# A Minibinder Against a Maribacter STAS/SEC14 Domain Protein

The target was a STAS/SEC14 domain-containing protein from Maribacter: MIKLRDTPYYNRAIHEINYSFGDFYLFDTFVVGEIHEDILFSWNEHGKQLFEVLFDLYDNNGKDIVYISNRVNDYSVIPTDWKKFHKFGFMLKAYGIISYTQTGLFNAMLERMFVNTKLRWFNSLEDAIQWVGKLSNSNVLTPLEYKSTIFHSE

The starting design was a 92-residue minibinder: MMTIDELIRLIKRKGKKYGVQDEVDAFLKEVVKLYEEEGDDDELFLKLLKLLFTIDELSELDDGKDDADISRFLEKLADDDDFDFDDFDDDD

Structure prediction before any mutation:
Amino acid sequence: MIKLRDTPYYNRAIHEINYSFGDFYLFDTFVVGEIHEDILFSWNEHGKQLFEVLFDLYDNNGKDIVYISNRVNDYSVIPTDWKKFHKFGFMLKAYGIISYTQTGLFNAMLERMFVNTKLRWFNSLEDAIQWVGKLSNSNVLTPLEYKSTIFHSE
Amino acid sequence: MMTIDELIRLIKRKGKKYGVQDEVDAFLKEVVKLYEEEGDDDELFLKLLKLLFTIDELSELDDGKDDADISRFLEKLADDDDFDFDDFDDDD
Repeated sequence: MIKLRDTPYYNRAIHEINYSFGDFYLFDTFVVGEIHEDILFSWNEHGKQLFEVLFDLYDNNGKDIVYISNRVNDYSVIPTDWKKFHKFGFMLKAYGIISYTQTGLFNAMLERMFVNTKLRWFNSLEDAIQWVGKLSNSNVLTPLEYKSTIFHSE
Repeated sequence: MMTIDELIRLIKRKGKKYGVQDEVDAFLKEVVKLYEEEGDDDELFLKLLKLLFTIDELSELDDGKDDADISRFLEKLADDDDFDFDDFDDDD
């Protein structure tokens, strides 16, 4: 398992948001979120705060944005809170979950029951980011720019 | 036909057997609360069936101990669920 901060991708993040409950790395077409150890992640205490900021920073209610949950720490999610997220209206193009433990995978599988957005599971950050690149190319009129942006030092 | 209460008892028993009782208990509390507020027993029953299936799927991974086993399991889940996500991985 690898934290985003320990990868070359860290230097390409446009914004970094650090909360008491997690670290979030904002890119042109995706966000990587890493919740801290032992957090019970809920919409009212954590998610709303984050997604209000994302709503202000990303166009089109986030419909072109992929969210990647990099679950390097043990934490819990209230799966039914996804209904509150969906009512909020940040649309997300897709939701990627990177799980490194059996319990983490079970929790991610529970969340699927309430997620209306396209969802995919991974066991590595690299595979998740490659997946974002493929999604962005299918939706961009000038696809060559995305091939450069994700992996360049600039 | 199994009642909602009978299904919940089965789910709790399986959750305990496979070491996810705390996660199951938390999920049951939230899901029952949600659908009691909505008055939708049919959707509650469906979610409980999906939970039972999810526990059974996880039990198939219990003997897997390394990242390769987890990776194969994740690919299987992706293949079962979405045609768009499989386009890249099925080109083999």

The site centered on a target helix bearing Phe106, Met109, Arg112 and Met113, flanked by Ile78 and Pro79 and by a strand carrying Trp121. Binder helices 2, 3 and 4 lay across it. All structures and binding outcomes here came from computation, not experiment. Each design was compared with its parent, the best design up to that point.

## The tail and helix 4

The first design carried D84T, at a tail residue with no stable target contact. The predicted verdict was beneficial, and this design became the parent. Thr84 made no stable contact either, so the interface did not explain the gain.

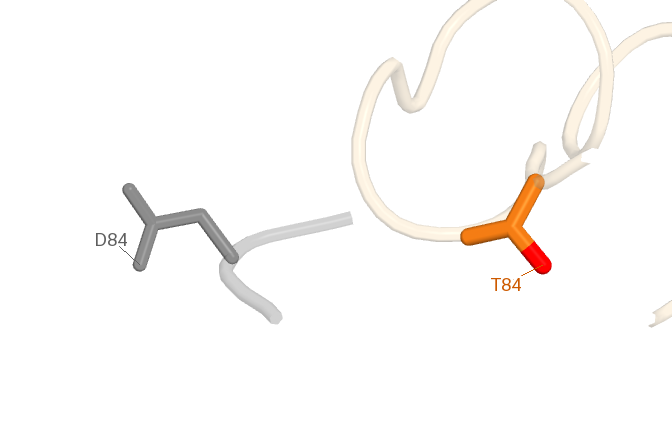
D84T, with the old binder overlaid on the new pose and no target residue near enough to draw; close-ups show old side chains gray, new ones orange and target residues blue. Each close-up shows one of several predicted models, with close polar atoms joined by dashes; some don't hold up in repeat predictions, and the text doesn't count them.

D67Y and L74V both altered helix 4. Asp67 had touched target Trp121 and hydrogen-bonded to Asn123, while Leu74 lay against target Met109, Arg112 and Trp121. Predicted binding afterward was much weaker, and the parent stayed. No reliable binding arrangement emerged. Losing the hydrogen bond or shortening the leucine could each have contributed.

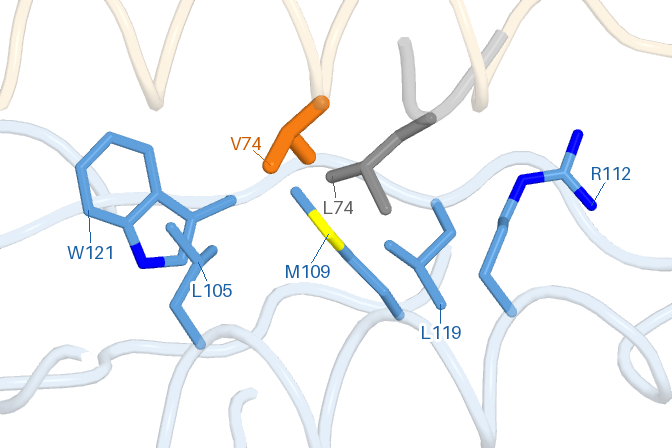
L74V near target Leu105, Met109, Arg112, Leu119 and Trp121.

## Helix 2 and position 78

F27W was paired with A78Y. Phe27 had nestled among target Pro79, Leu110, Met113 and Phe114, and Ala78, in helix 4, had grazed target Arg112. As modeled, the pair severely impaired binding and was dropped. Trp27 kept the same partners and Tyr78 reached target Arg120 and Trp121, but the binder shifted, losing the hydrogen bond from its Asp62 to target Gln102. Either larger side chain may have displaced it.

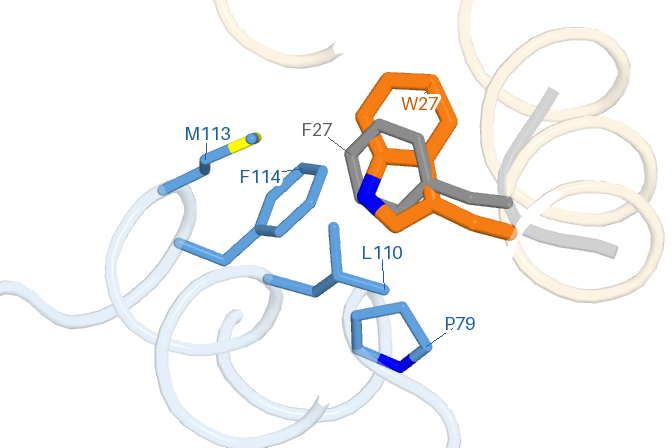
F27W among target Pro79, Leu110, Met113 and Phe114.

Next came E30Q with A78G. Glu30 had only brushed target Ile78 and Thr80, as Ala78 had Arg112. The predicted interaction benefited, and both mutations entered the parent. Gln30 settled against target Ile78, while Gly78 remained marginal. A neutral amide may suit that hydrophobic neighbor better than a carboxylate, although neither mutation was tested alone.

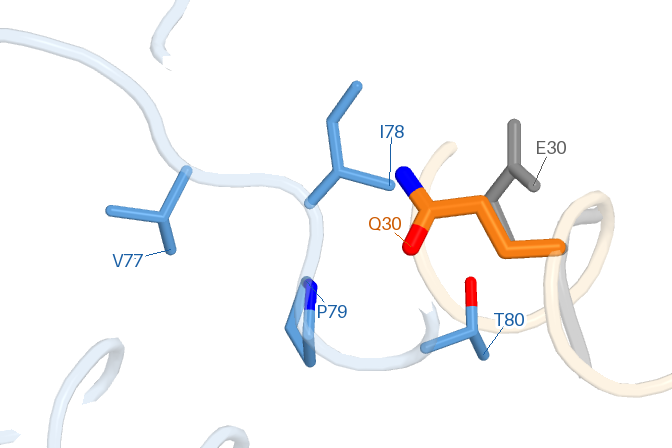
E30Q beside target Val77, Ile78, Pro79 and Thr80.

## Helices 3 and 4 on the central helix and strand

S71Q and L77I were combined in helix 4, where Ser71 had skimmed target Trp121 and Leu77 had rested on target Met109 and Arg112. The computed verdict was inconsequential, so the parent was retained. Gln71 hydrogen-bonded to the backbone of target Trp121, and Ile77 traded Met109 for Met113. A gain at one position may have offset a loss at the other.

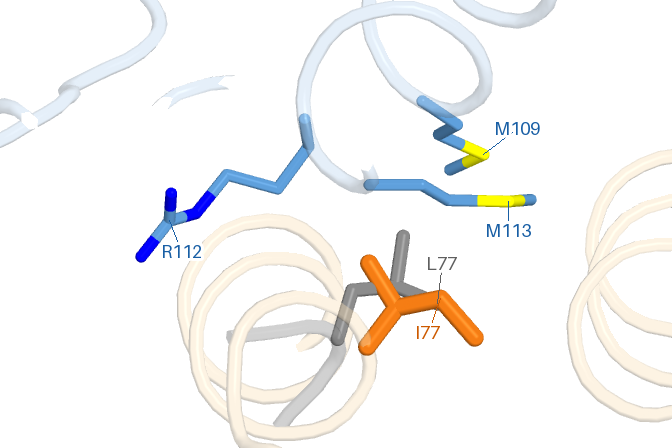
L77I near target Met109, Arg112 and Met113.

V31A and L58V each trimmed a hydrophobic side chain. Val31, in helix 2, had touched target Phe114, and Leu58, in helix 3, had met target Gln102 and Phe106. Binding was predicted to be far weaker, and neither mutation was kept. The model could not place the binder with confidence, perhaps because smaller side chains left gaps against the target's aromatic rings.

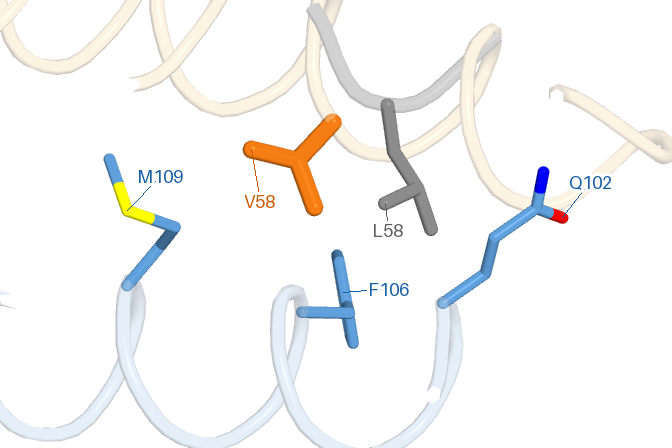
L58V near target Gln102, Phe106 and Met109.

L74F, on its own, replaced the leucine lying against target Met109, Arg112 and Trp121. In the model it appeared to impair binding, and leucine stayed. Phe74 added contacts with target Leu105, Ala108 and Leu119, but binder Leu77 lost Met109. The rigid ring probably disturbed neighboring packing: touching more of the target need not mean fitting it better.

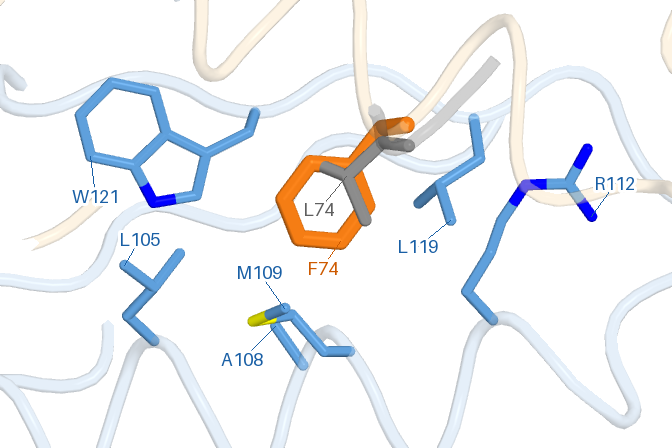
L74F among target Leu105, Ala108, Met109, Arg112, Leu119 and Trp121.

The following design joined L58F to S71Q, replacing the leucine on target Gln102 and Phe106 and the serine at the fringe of Trp121. The modeled interaction benefited, making this the new parent. Phe58 kept the same partners, possibly covering Phe106 more fully. Gln71 lay against target Arg120 and hydrogen-bonded to the backbone of Leu119 and Trp121. A long amide side chain suits exposed strand backbone, but the two contributions could not be separated.

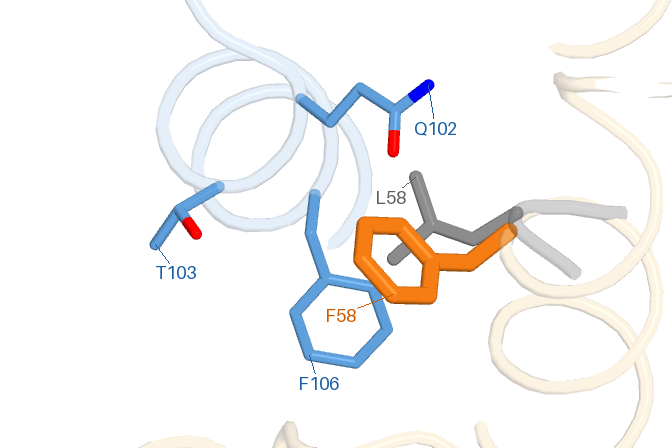
L58F beside target Gln102, Thr103 and Phe106.

L74F then returned with D92N. Leu74 still touched target Met109, Arg112 and Trp121, whereas the terminal Asp92 had no lasting contact. The predicted verdict was strongly detrimental, and the pair was discarded. Phe74 again spread across the site, and Asn92 found no partner. Binder Leu61 and Asp62 both lost target Gln102, suggesting that the ring unsettled nearby packing, though D92N may have added to the cost.

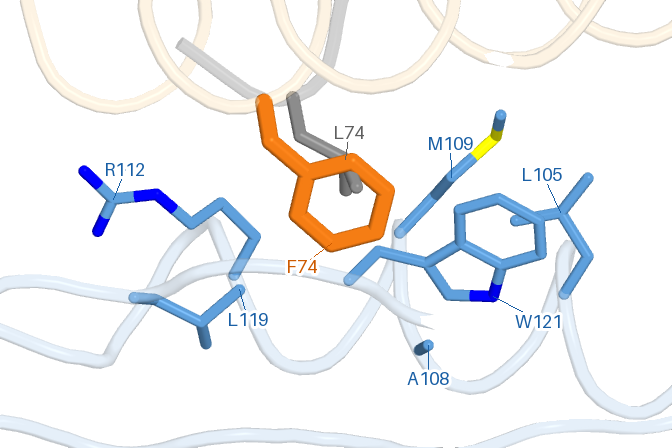
L74F with target Leu105, Ala108, Met109, Arg112, Leu119 and Trp121.

V32I accompanied L77I. Val32, in helix 2, had no steady partner, while Leu77 now spanned target Met109, Arg112 and Met113. Computed binding was weaker, leaving the parent in place. Ile32 stayed out of the interface, and Ile77 exchanged Arg112 and Met113 for Trp121. Isoleucine branches closer to the backbone than leucine and may have fitted this helical position less well.

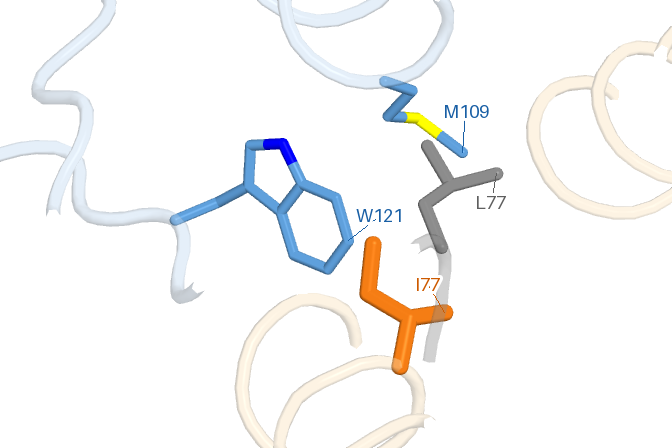
L77I near target Met109 and Trp121, with the old binder overlaid on the new pose.

L61F and D62Q changed the end of helix 3 and the adjoining loop. Leu61 had contacted target Gln102 and Leu105, and Asp62 had hydrogen-bonded to Gln102. The pair appeared to impair modeled binding and was set aside. Phe61 swapped Gln102 for Met109, and Gln62 lost the hydrogen bond. A looser hold on target Gln102 was a plausible cause.

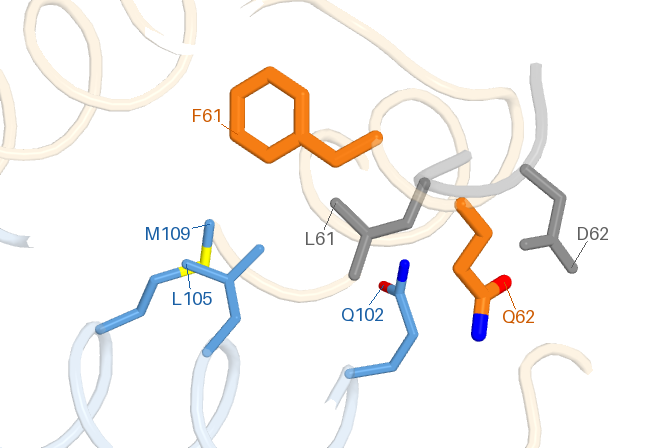
L61F and D62Q near target Gln102, Leu105 and Met109.

L74F with L77I replaced both helix 4 leucines lying on target Met109 and Arg112. The predicted interaction suffered, so both leucines stayed. Phe74 made its broad contacts again, but Ile77 retained only Arg112, and binder Thr54 lost target Phe106. The new shapes apparently matched the central helix less well.

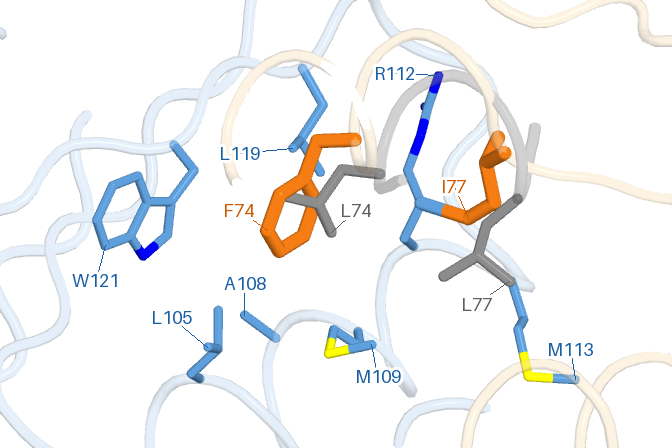
L74F and L77I near target Leu105, Met109, Arg112, Met113 and Trp121.

L61F was also paired with L77I, replacing the leucine on target Gln102 and Leu105 and the one on Met109, Arg112 and Met113. The computed verdict was detrimental, and the parent held. Phe61 again left Gln102, Ile77 lost Met113, and binder Asp67 lost its hydrogen bond to target Asn123. Either mutation could have loosened the fit.

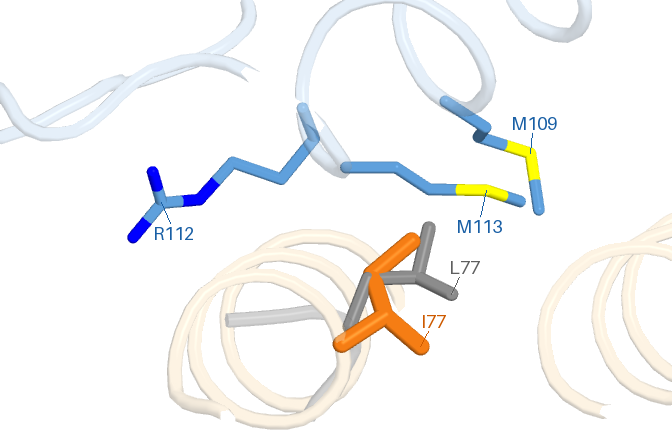
L77I beside target Met109, Arg112 and Met113.

## Helices 2 and 3, in and around the site

F27I came with D56I. Phe27 had sat among target Pro79, Leu110, Met113 and Phe114, while Asp56, in helix 3, had no steady contact. Predicted binding was much weaker, and neither was adopted. Ile27 no longer reached Met113, and Ile56 touched nothing consistently. Despite new polar contacts elsewhere, binder Tyr35 lost target Phe114 and Thr54 lost Phe106. Isoleucine may have underfilled the pocket, though replacing Asp56 could also have mattered.

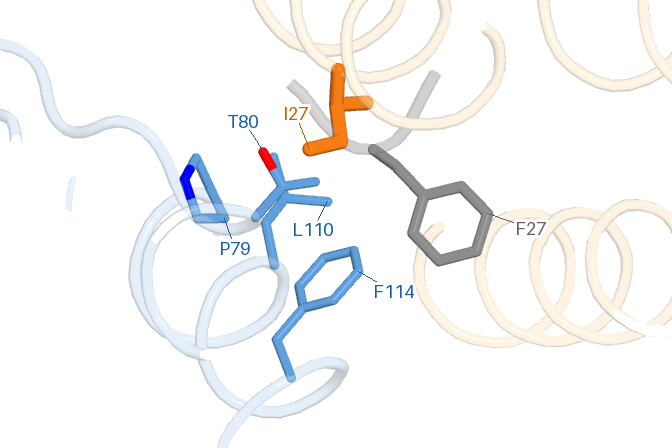
F27I near target Pro79, Thr80, Leu110 and Phe114, with the old binder overlaid on the new pose.

E43K reversed the charge of a helix 3 residue that had no stable target contact. As modeled, it greatly impaired binding, so glutamate was kept. No trustworthy complex was obtained, and direct contacts offered no explanation. An effect on the binder's fold or on long-range electrostatics was possible.

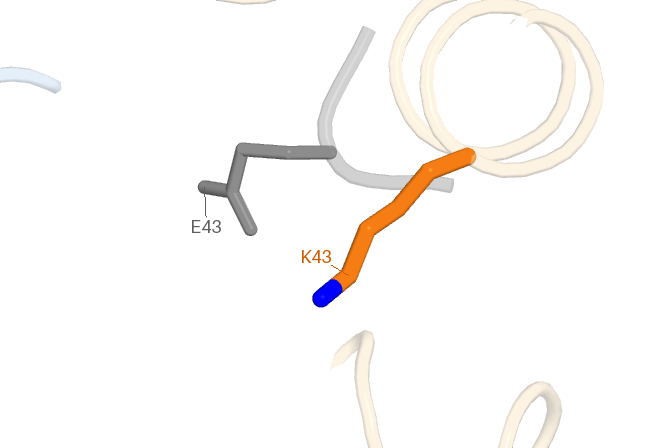
E43K overlaid on the parent's pose, with no target residue near enough to draw.

Q30K and F58Y altered the glutamine on target Ile78 and the phenylalanine on target Gln102 and Phe106. The predicted interaction suffered badly, and the parent stood. Again the binder had no dependable placement. A charge beside Ile78, or a hydroxyl pressed into hydrophobic packing, might have been responsible.

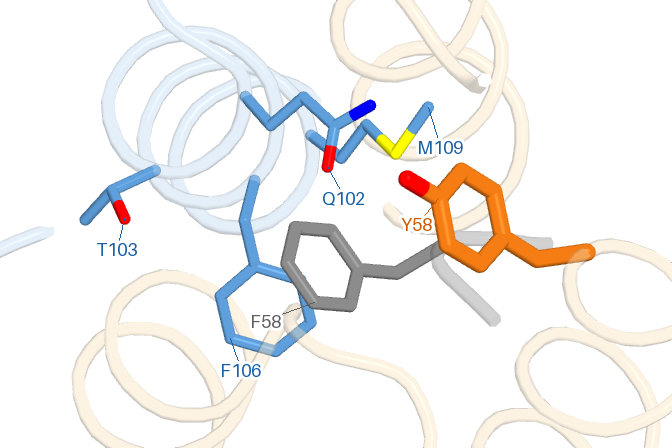
F58Y overlaid on the parent's pose, near target Gln102, Thr103, Phe106 and Met109.

## What the target asks of a binder

The best design carried E30Q, L58F, S71Q, A78G and D84T. It had a confidently modeled interface and was predicted to bind far better than the start: MMTIDELIRLIKRKGKKYGVQDEVDAFLKQVVKLYEEEGDDDELFLKLLKLLFTIDEFSELDDGKDDADIQRFLEKLGDDDDFTFDDFDDDD

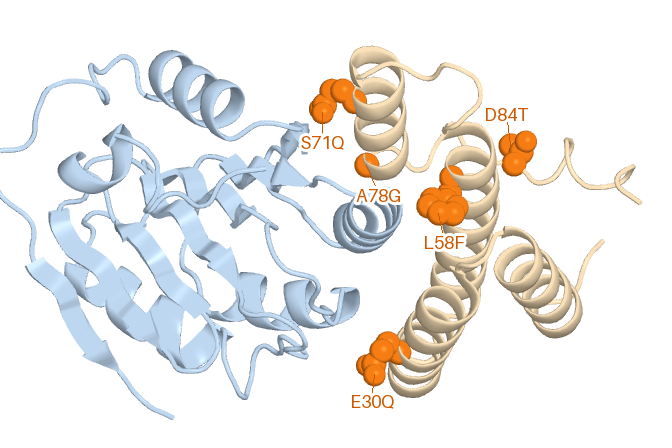
The final complex, with the target pale blue, the binder pale orange and side chains differing from the start as orange spheres.

The predictions favored closely fitted hydrophobic coverage of target Phe106, Met109, Met113 and Phe114. On the binder, that meant Phe27 in the pocket beside target Pro79, Phe58 on target Phe106, and leucines at 61, 74 and 77 along the central helix, supported by Val20, Val24, Thr54 and Ile55 around target Phe106.

At the rim, they favored polar binder residues: neutral Gln30 against target Ile78, Gln71 reaching the strand backbone, and Asp62 and Asp67 hydrogen-bonding to target Gln102 and Asn123.

The clearest mutations to avoid were L74F and E43K, each predicted to weaken binding on its own. Evidence from paired mutations was less certain, but argued against resizing Phe27, shrinking Val31, Leu74 or position 58, and introducing Lys30, Tyr58, Phe61, Tyr67, Ile77 or Tyr78. Throughout, the predictions rewarded fit more than additional contacts.